Client: What chemical problem does this site on spotted fever group glutaredoxin pose? I have the target and a 70-residue minibinder.

Target: MLENKSFKFIENEIKNNKVALFMKGTKESPACGFSGTVVAILNKLGVEFRDINVLFDAELREDLKKFSDWPTFPQLYINGELVGGCDIVRELYQSGELEKMLKAYTR

Starting binder: PPFTPEQEREMIERIQALLKAKEFDEAHRYLRIMARKLARSDRKVIRAGFKALYDARIAAGLPDGDGEDQ

Predicted structure:
């Protein structure tokens, strides 16, 4: 189990970025539909966010699942806390709650 | 409005029953509805529900949760 380097990287990214998205692909070129959906939602809300492409680093990809106790991608973090993947983000967006959570980070 | 603790227990019991019965599509539909209703309240319960669904699908040999990690 390789927890030290990846976990420190993950901790630093979610600490240093108020909104961080671990995804398949990049925000300019999402590699899967679920990652693309979350990117589109964040863009519609005008949110600045850090994207980390997990396809470039298989060790990071598996360590993220252990770190977050969450088995899928994308994974959205707000203020260092896992919000969820595409399912949860989409429902929070449709209810208006995601916008409320993110309003400090828009405009 | 947020659900009471009793409503959350009922939700957890329903999800567990659906997963035991391997009704993954119905569990998914139910979780999406509950996620919209609980947006302001206990997101930990909703995250736990979705995680349980994705783990059960993986154990059954199906795509992992969001269907994209393959």
């Amino acid at each position: 189990m390789l927890e030290n380097k990846s976990f420190k990287f993950i901790e630093n990214e979610i600490k240093n970025n108020k909104v961080a998205l671990f995804m398949k692909g990049t925000k300019e070129s999402p590699a899967c539909g679920f990652s693309g959906t979350v990117v589109a939602i964040l863009n519609k809300l005008g949110v600045e966010f850090r994207d980390i492409n997990v396809l470039f680093d298989a060790e990071l990809r598996e360590d993220l699942k252990k770190f977050s106790d969450w088995p899928t991608f994308p994974q959205l973090y707000i203020n260092g806390e896992l919000v969820g993947g595409c399912d949860i983000v989409r429902e929070l967006y449709q209810s208006g709650e995601l916008e409320k959570m993110l309003k400090a980070y828009t405009r | 409005p947020p659900f009471t603790p009793e409503q959350e227990r009922e939700m957890i019991e329903r999800i567990q029953a659906l997963l035991k019965a391997k009704e993954f599509d119905e569990a998914h539909r139910y979780l999406r509805i509950m996620a919209r209703k609980l947006a302001r309240s206990d997101r930990k319960v909703i995250r736990a529900g979705f995680k349980a669904l994705y783990d059960a699908r993986i154990a059954a040999g199906l795509p992992d949760g969001d269907g994209e990690d393959q």

Consultant: The site mixes exposed aromatic and aliphatic side chains with acids and bases, so a binder must cover greasy surface while giving nearby charges suitable partners. Yours approaches with its second and third helices and a tail loop. Every structure and effect I describe comes from a computer prediction, not a measurement.

Client: Would R36H with F50W make the binder better?

Consultant: Probably not; it looks worse. Binder R36 forms a salt bridge with target E91 and a hydrogen bond with Q94, while binder F50 rests against target D87 and I88. The variant cannot be placed reliably, so I cannot assign blame to either substitution. The starting binder remains the working design.

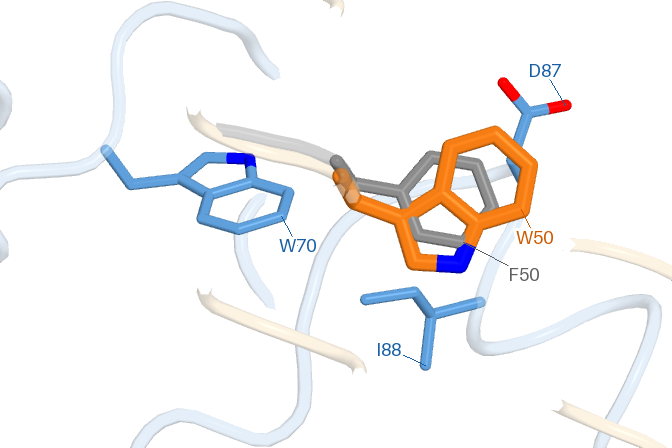
F50W near target W70, D87 and I88, with the old side chain gray, the new one orange and target residues blue. The close-ups each come from a single predicted structure, whose polar contacts are dashed; the text counts only contacts that most of the models share.

Client: Does D69I in the binder's tail improve binding?

Consultant: No, the prediction is roughly neutral. The aspartate pairs with target K24, whereas isoleucine finds no lasting partner. That salt bridge seems to add little in this pose.

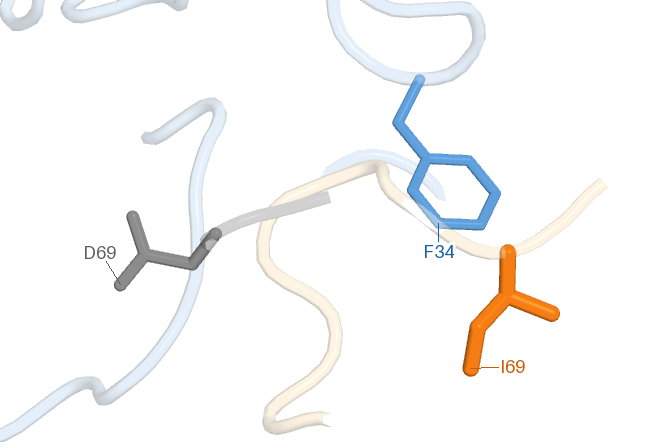
D69I near target F34, with the old binder overlaid on the new pose.

Client: Is the E68A design worth pursuing?

Consultant: Not for binding, which is predicted to be about unchanged. Tail residue E68 lies against target C32, while alanine only grazes target K24, P71 and T72. The glutamate appears dispensable here, but the working design keeps it.

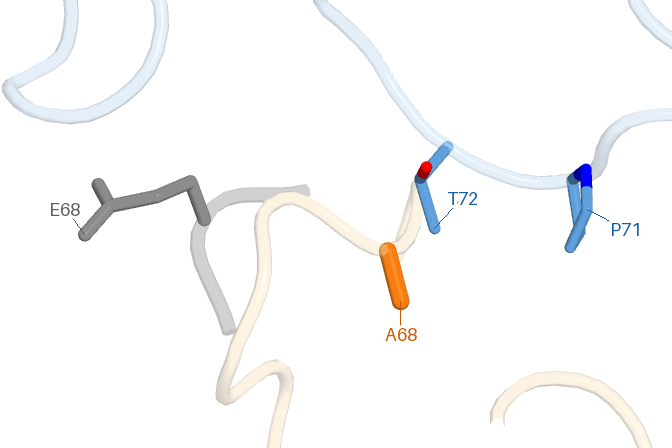
E68A near target P71 and T72, with the old binder overlaid on the new pose.

Client: Do R32K and R47I together render the binder less effective?

Consultant: Yes, less effective in the prediction. R32, on the second helix, just brushes target D87 and E91; R47, on the third, lies against target W70 and I88. No dependable pose emerges for the variant, and the two effects cannot be separated.

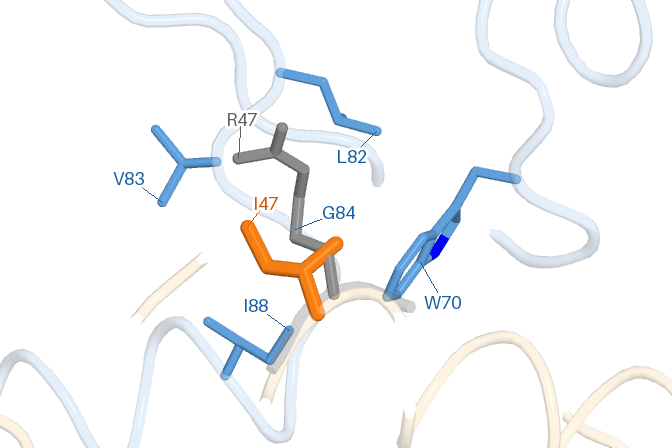
R47I near target W70, L82, V83, G84 and I88.

Client: Is the D66P variant a stronger binder than the working design?

Consultant: Yes, it is predicted to be stronger, and it becomes the working design. The aspartate sits against target T72, whereas proline only skims target F34 and D87. The pose shifts: binder E68 now hydrogen-bonds to target T72 and meets G85, while binder R40 stops resting on target E97. Proline restricts the backbone, so it may help by shaping the tail.

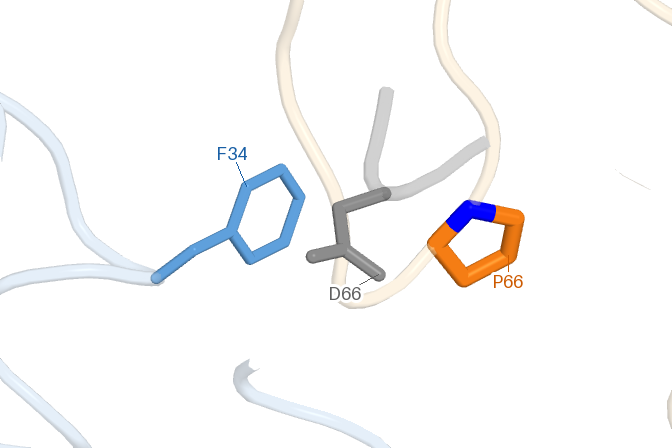
D66P near target F34, with the old binder overlaid on the new pose.

Client: Does F50V leave binding intact?

Consultant: No, it severely impairs predicted binding. From the third helix, F50 now covers target W70, D87 and I88, and the valine design has no trustworthy placement. A short, branched side chain probably cannot fill the space the ring occupies.

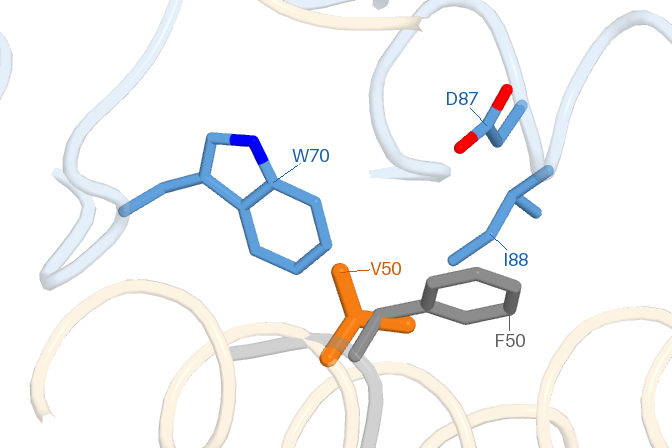
F50V near target W70, D87 and I88.

Client: Would R32H with L38A make the binder better?

Consultant: Probably, yes, by a large margin, and both carry forward. Where R32 leans on target E91, histidine nestles against both D87 and E91 and hydrogen-bonds to each. In the loop between the helices, L38 touches target L92, but alanine has no steady partner. Binder R40 gains a salt bridge to target E97, while R36 and F50 let go of target Q94 and W70, respectively. This design alone cannot divide the credit.

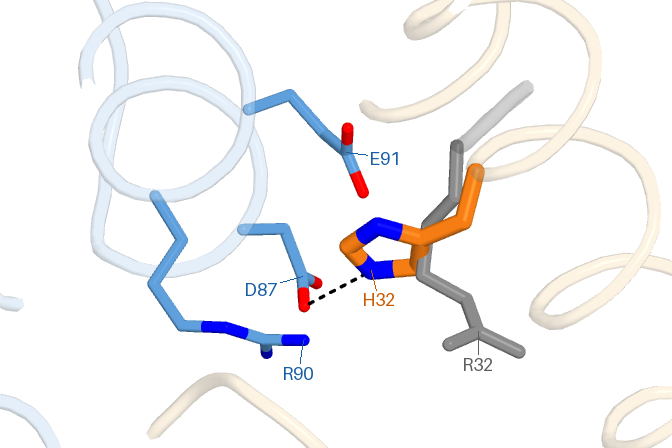
R32H near target D87, R90 and E91.

Client: Does D64P improve binding?

Consultant: No, it is modelled as roughly neutral and is not kept. This tail position trades a salt bridge with target K24 for contact with T72. Binder R47 gains a salt bridge to target E81 as R40 loses its own to target E97, so the changes may cancel.

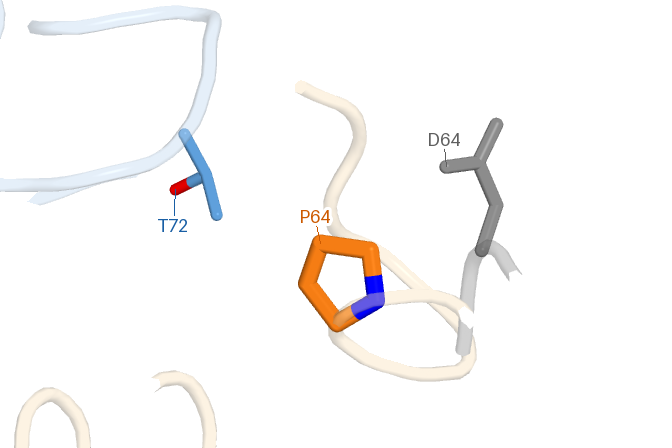
D64P near target T72, with the old binder overlaid on the new pose.

Client: Is the H32R reversal worth pursuing?

Consultant: No, it is expected to bind worse. Arginine makes a salt bridge with target E91, but gives up histidine's hold on D87 and brings positive charge close to target R90. Since the binder retains A38, this isolates a benefit of histidine, which likely fits better between the two acids.

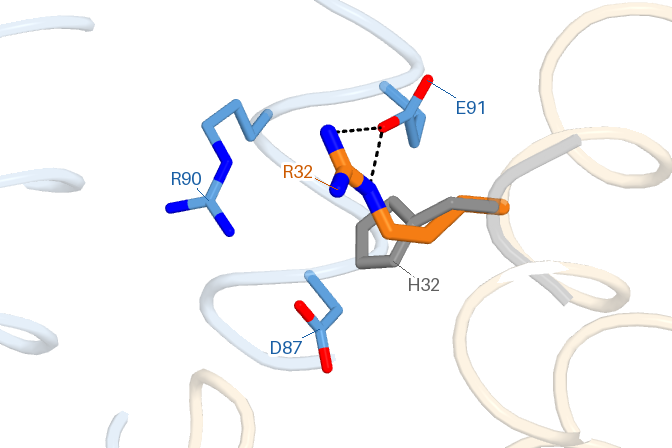
H32R near target D87, R90 and E91.

Client: Does K51R render the binder less effective?

Consultant: Yes, it is predicted to be far less effective. K51, on the third helix, pairs with target D69 and lies along W70. Arginine keeps both interactions, adds a hydrogen bond to target D69's backbone and reaches P71. The contacts do not explain the loss.

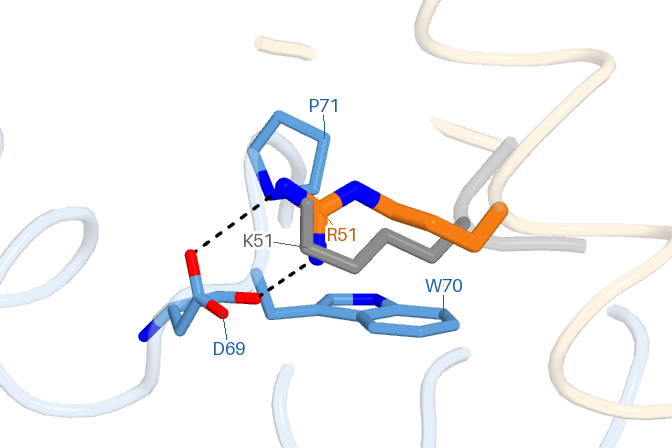
K51R near target D69, W70 and P71.

Client: Is the binder with D69K stronger than the working design?

Consultant: No, far weaker by prediction. Binder D69 now pairs with target K24, touches C32 and F34, and shares a backbone hydrogen bond with F73. Lysine holds none of these, and binder E68 loses target T72 and G85. Repulsion from K24 is plausible; the tolerated D69I added no positive charge and came before the pose shifted.

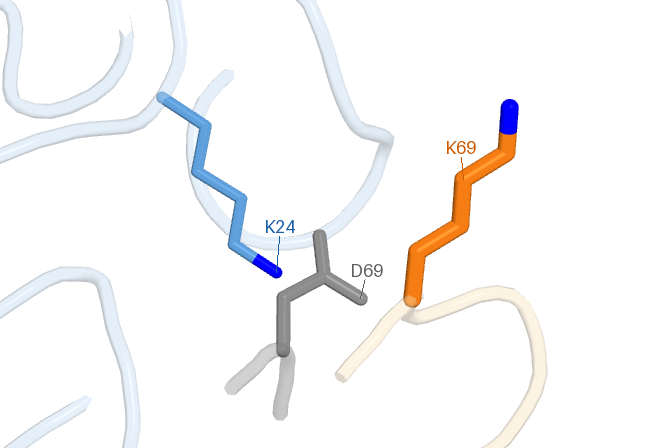
D69K near target K24, with the old binder overlaid on the new pose.

Client: Do G67A and Q70G together leave binding intact?

Consultant: No, they impair it in the model. In the tail, G67 grazes target F34, C86 and D87, while alanine makes no stable contact. Q70 has backbone hydrogen bonds with target K24 and R61, while glycine scarcely reaches R61. Binder D69 also leaves target C32. Either substitution could be responsible.

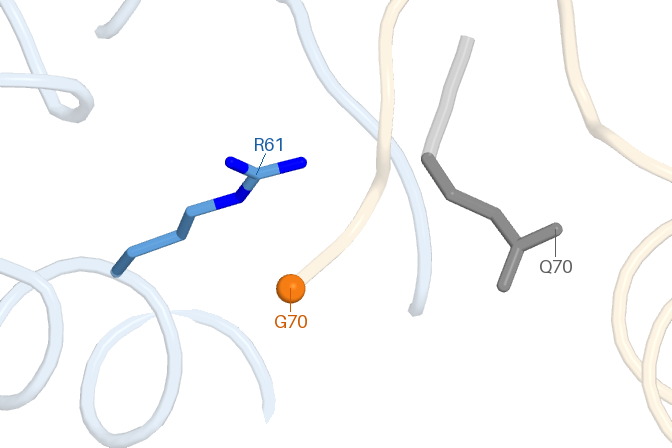
Q70G near target R61, with the old binder overlaid on the new pose.

Client: Would R36N make the binder better?

Consultant: Probably not; it looks worse. The salt bridge from the second helix to target E91 dwindles to a faint touch, presumably because asparagine is short and uncharged. Binder R40 also loses its pairing with target E97, and binder D69 its contact with target C32.

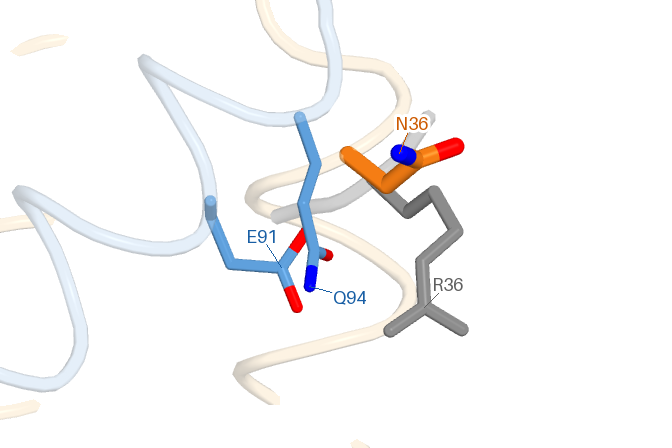
R36N near target E91 and Q94.

Client: Does Q70E improve binding?

Consultant: No, it makes predicted binding much worse. The backbone hydrogen bonds with target K24 and R61 give way to a glancing contact with C32, and binder E68 leaves target T72 and G85. Another negative charge may rearrange an already acidic tail.

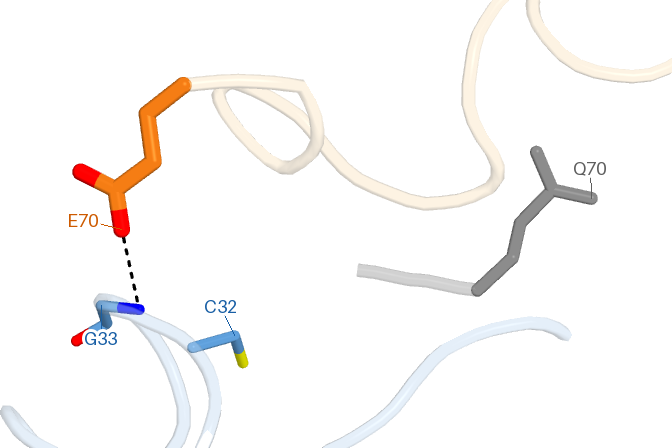
Q70E near target C32 and G33, with the old binder overlaid on the new pose.

Client: Is the design with H28D and Q70R worth pursuing?

Consultant: No, it is expected to bind far worse. H28, on the second helix, hydrogen-bonds to target D87, and Q70 holds target K24 and R61. Aspartate might repel D87, but with two substitutions and no reliable pose, the cause stays open.

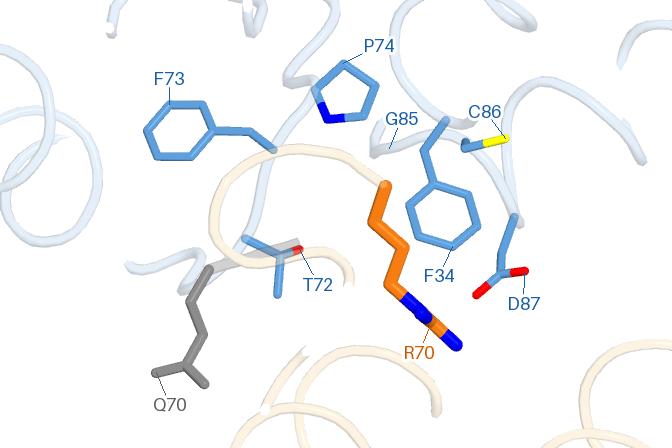
Q70R near target F34, T72, F73 and D87, with the variant overlaid on the earlier design's pose.

Client: Does G67D render the binder less effective?

Consultant: Yes, much less effective as modelled. Glycine's light contacts with target F34, C86 and D87 shrink to F34 alone. Binder R36 settles against target E91, but E68 loses target T72 and G85. The tail may need glycine's small size or backbone freedom here.

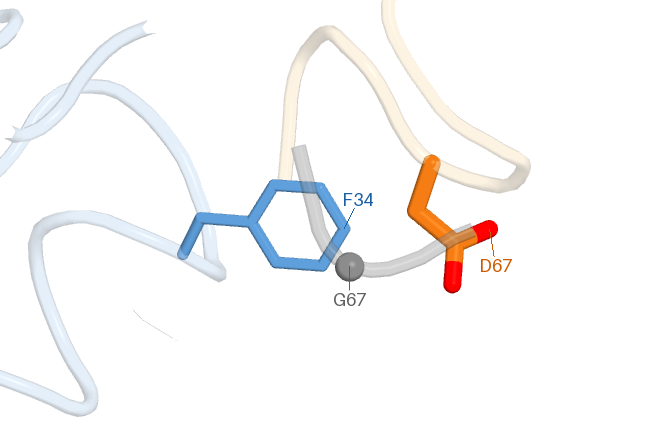
G67D near target F34, with the old binder overlaid on the new pose.

Client: Is the R47Y variant stronger than the working design?

Consultant: No, its computed binding is weaker. Arginine lies against target W70 and I88; tyrosine keeps W70 but exchanges I88 for L82. A flexible, positive side chain may suit this surface near target E81 better than a rigid ring.

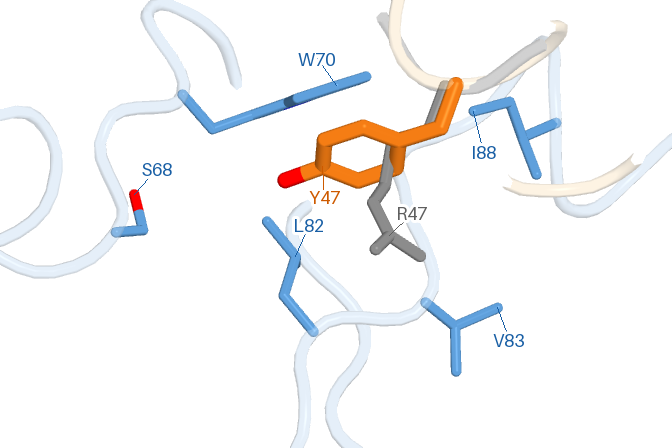
R47Y near target W70, L82, V83 and I88.

Client: Does R43I leave binding intact?

Consultant: Yes, and it is predicted to improve it, so it is kept. On the third helix, R43 pairs with target E97 and touches M101, whereas isoleucine sits against both L92 and M101, a hydrophobic patch it probably suits better. Binder R40 swaps its salt bridge with target E97 for a backbone hydrogen bond and reaches M101, and binder R47 gains target V83. Binder E68 loses its hydrogen bond to target T72 and its contact with G85, so those seem not to be essential.

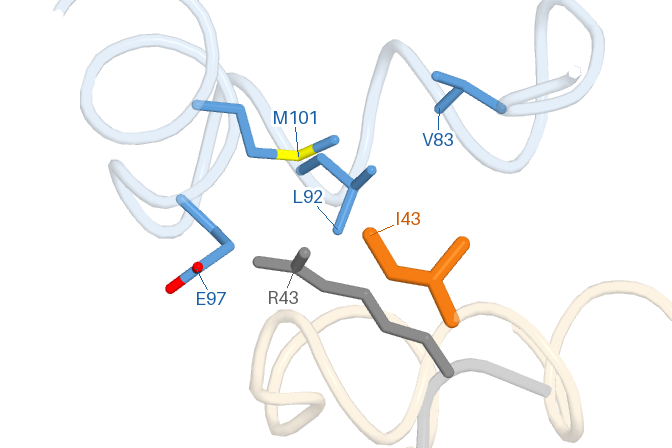
R43I near target V83, L92, E97 and M101.

Client: Which design ranks highest overall?

Consultant: The one carrying R32H, L38A, R43I and D66P. It is predicted to bind far better than the start, with a confidently modelled interface.

Its sequence is: PPFTPEQEREMIERIQALLKAKEFDEAHRYLHIMARKAARSDIKVIRAGFKALYDARIAAGLPDGPGEDQ

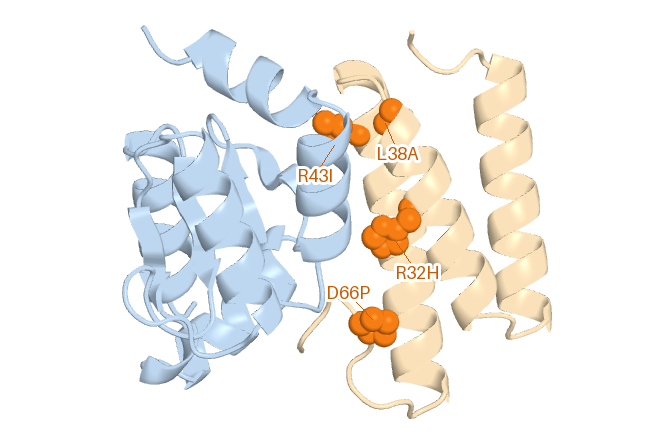
The whole final complex, with the target pale blue, the binder pale orange and side chains that differ from the start as orange spheres.

Client: What does this target want from a binder?

Consultant: The predictions favor hydrogen-bond donors on the second helix facing target D87 and E91: histidine at 32, a long, positive arginine at 36 and, less certainly, histidine at 28. On the third helix, they favor hydrophobic isoleucine at 43 against target L92 and M101, arginine at 47 spanning target W70, E81 and I88, phenylalanine at 50 over target D87 and I88, and lysine at 51 beside target D69. Binder Y54 and I58 cover target P71, though no substitution tests them.

In the tail, they favor proline at 66, glycine at 67, aspartate at 69 near target K24, and glutamine at 70. They argue against shrinking binder residue 36 or 50, putting tyrosine at 47, reversing the charge at 69, or adding acids at 67 or 70. Even a conservative exchange such as arginine for lysine at 51 can carry a large predicted cost.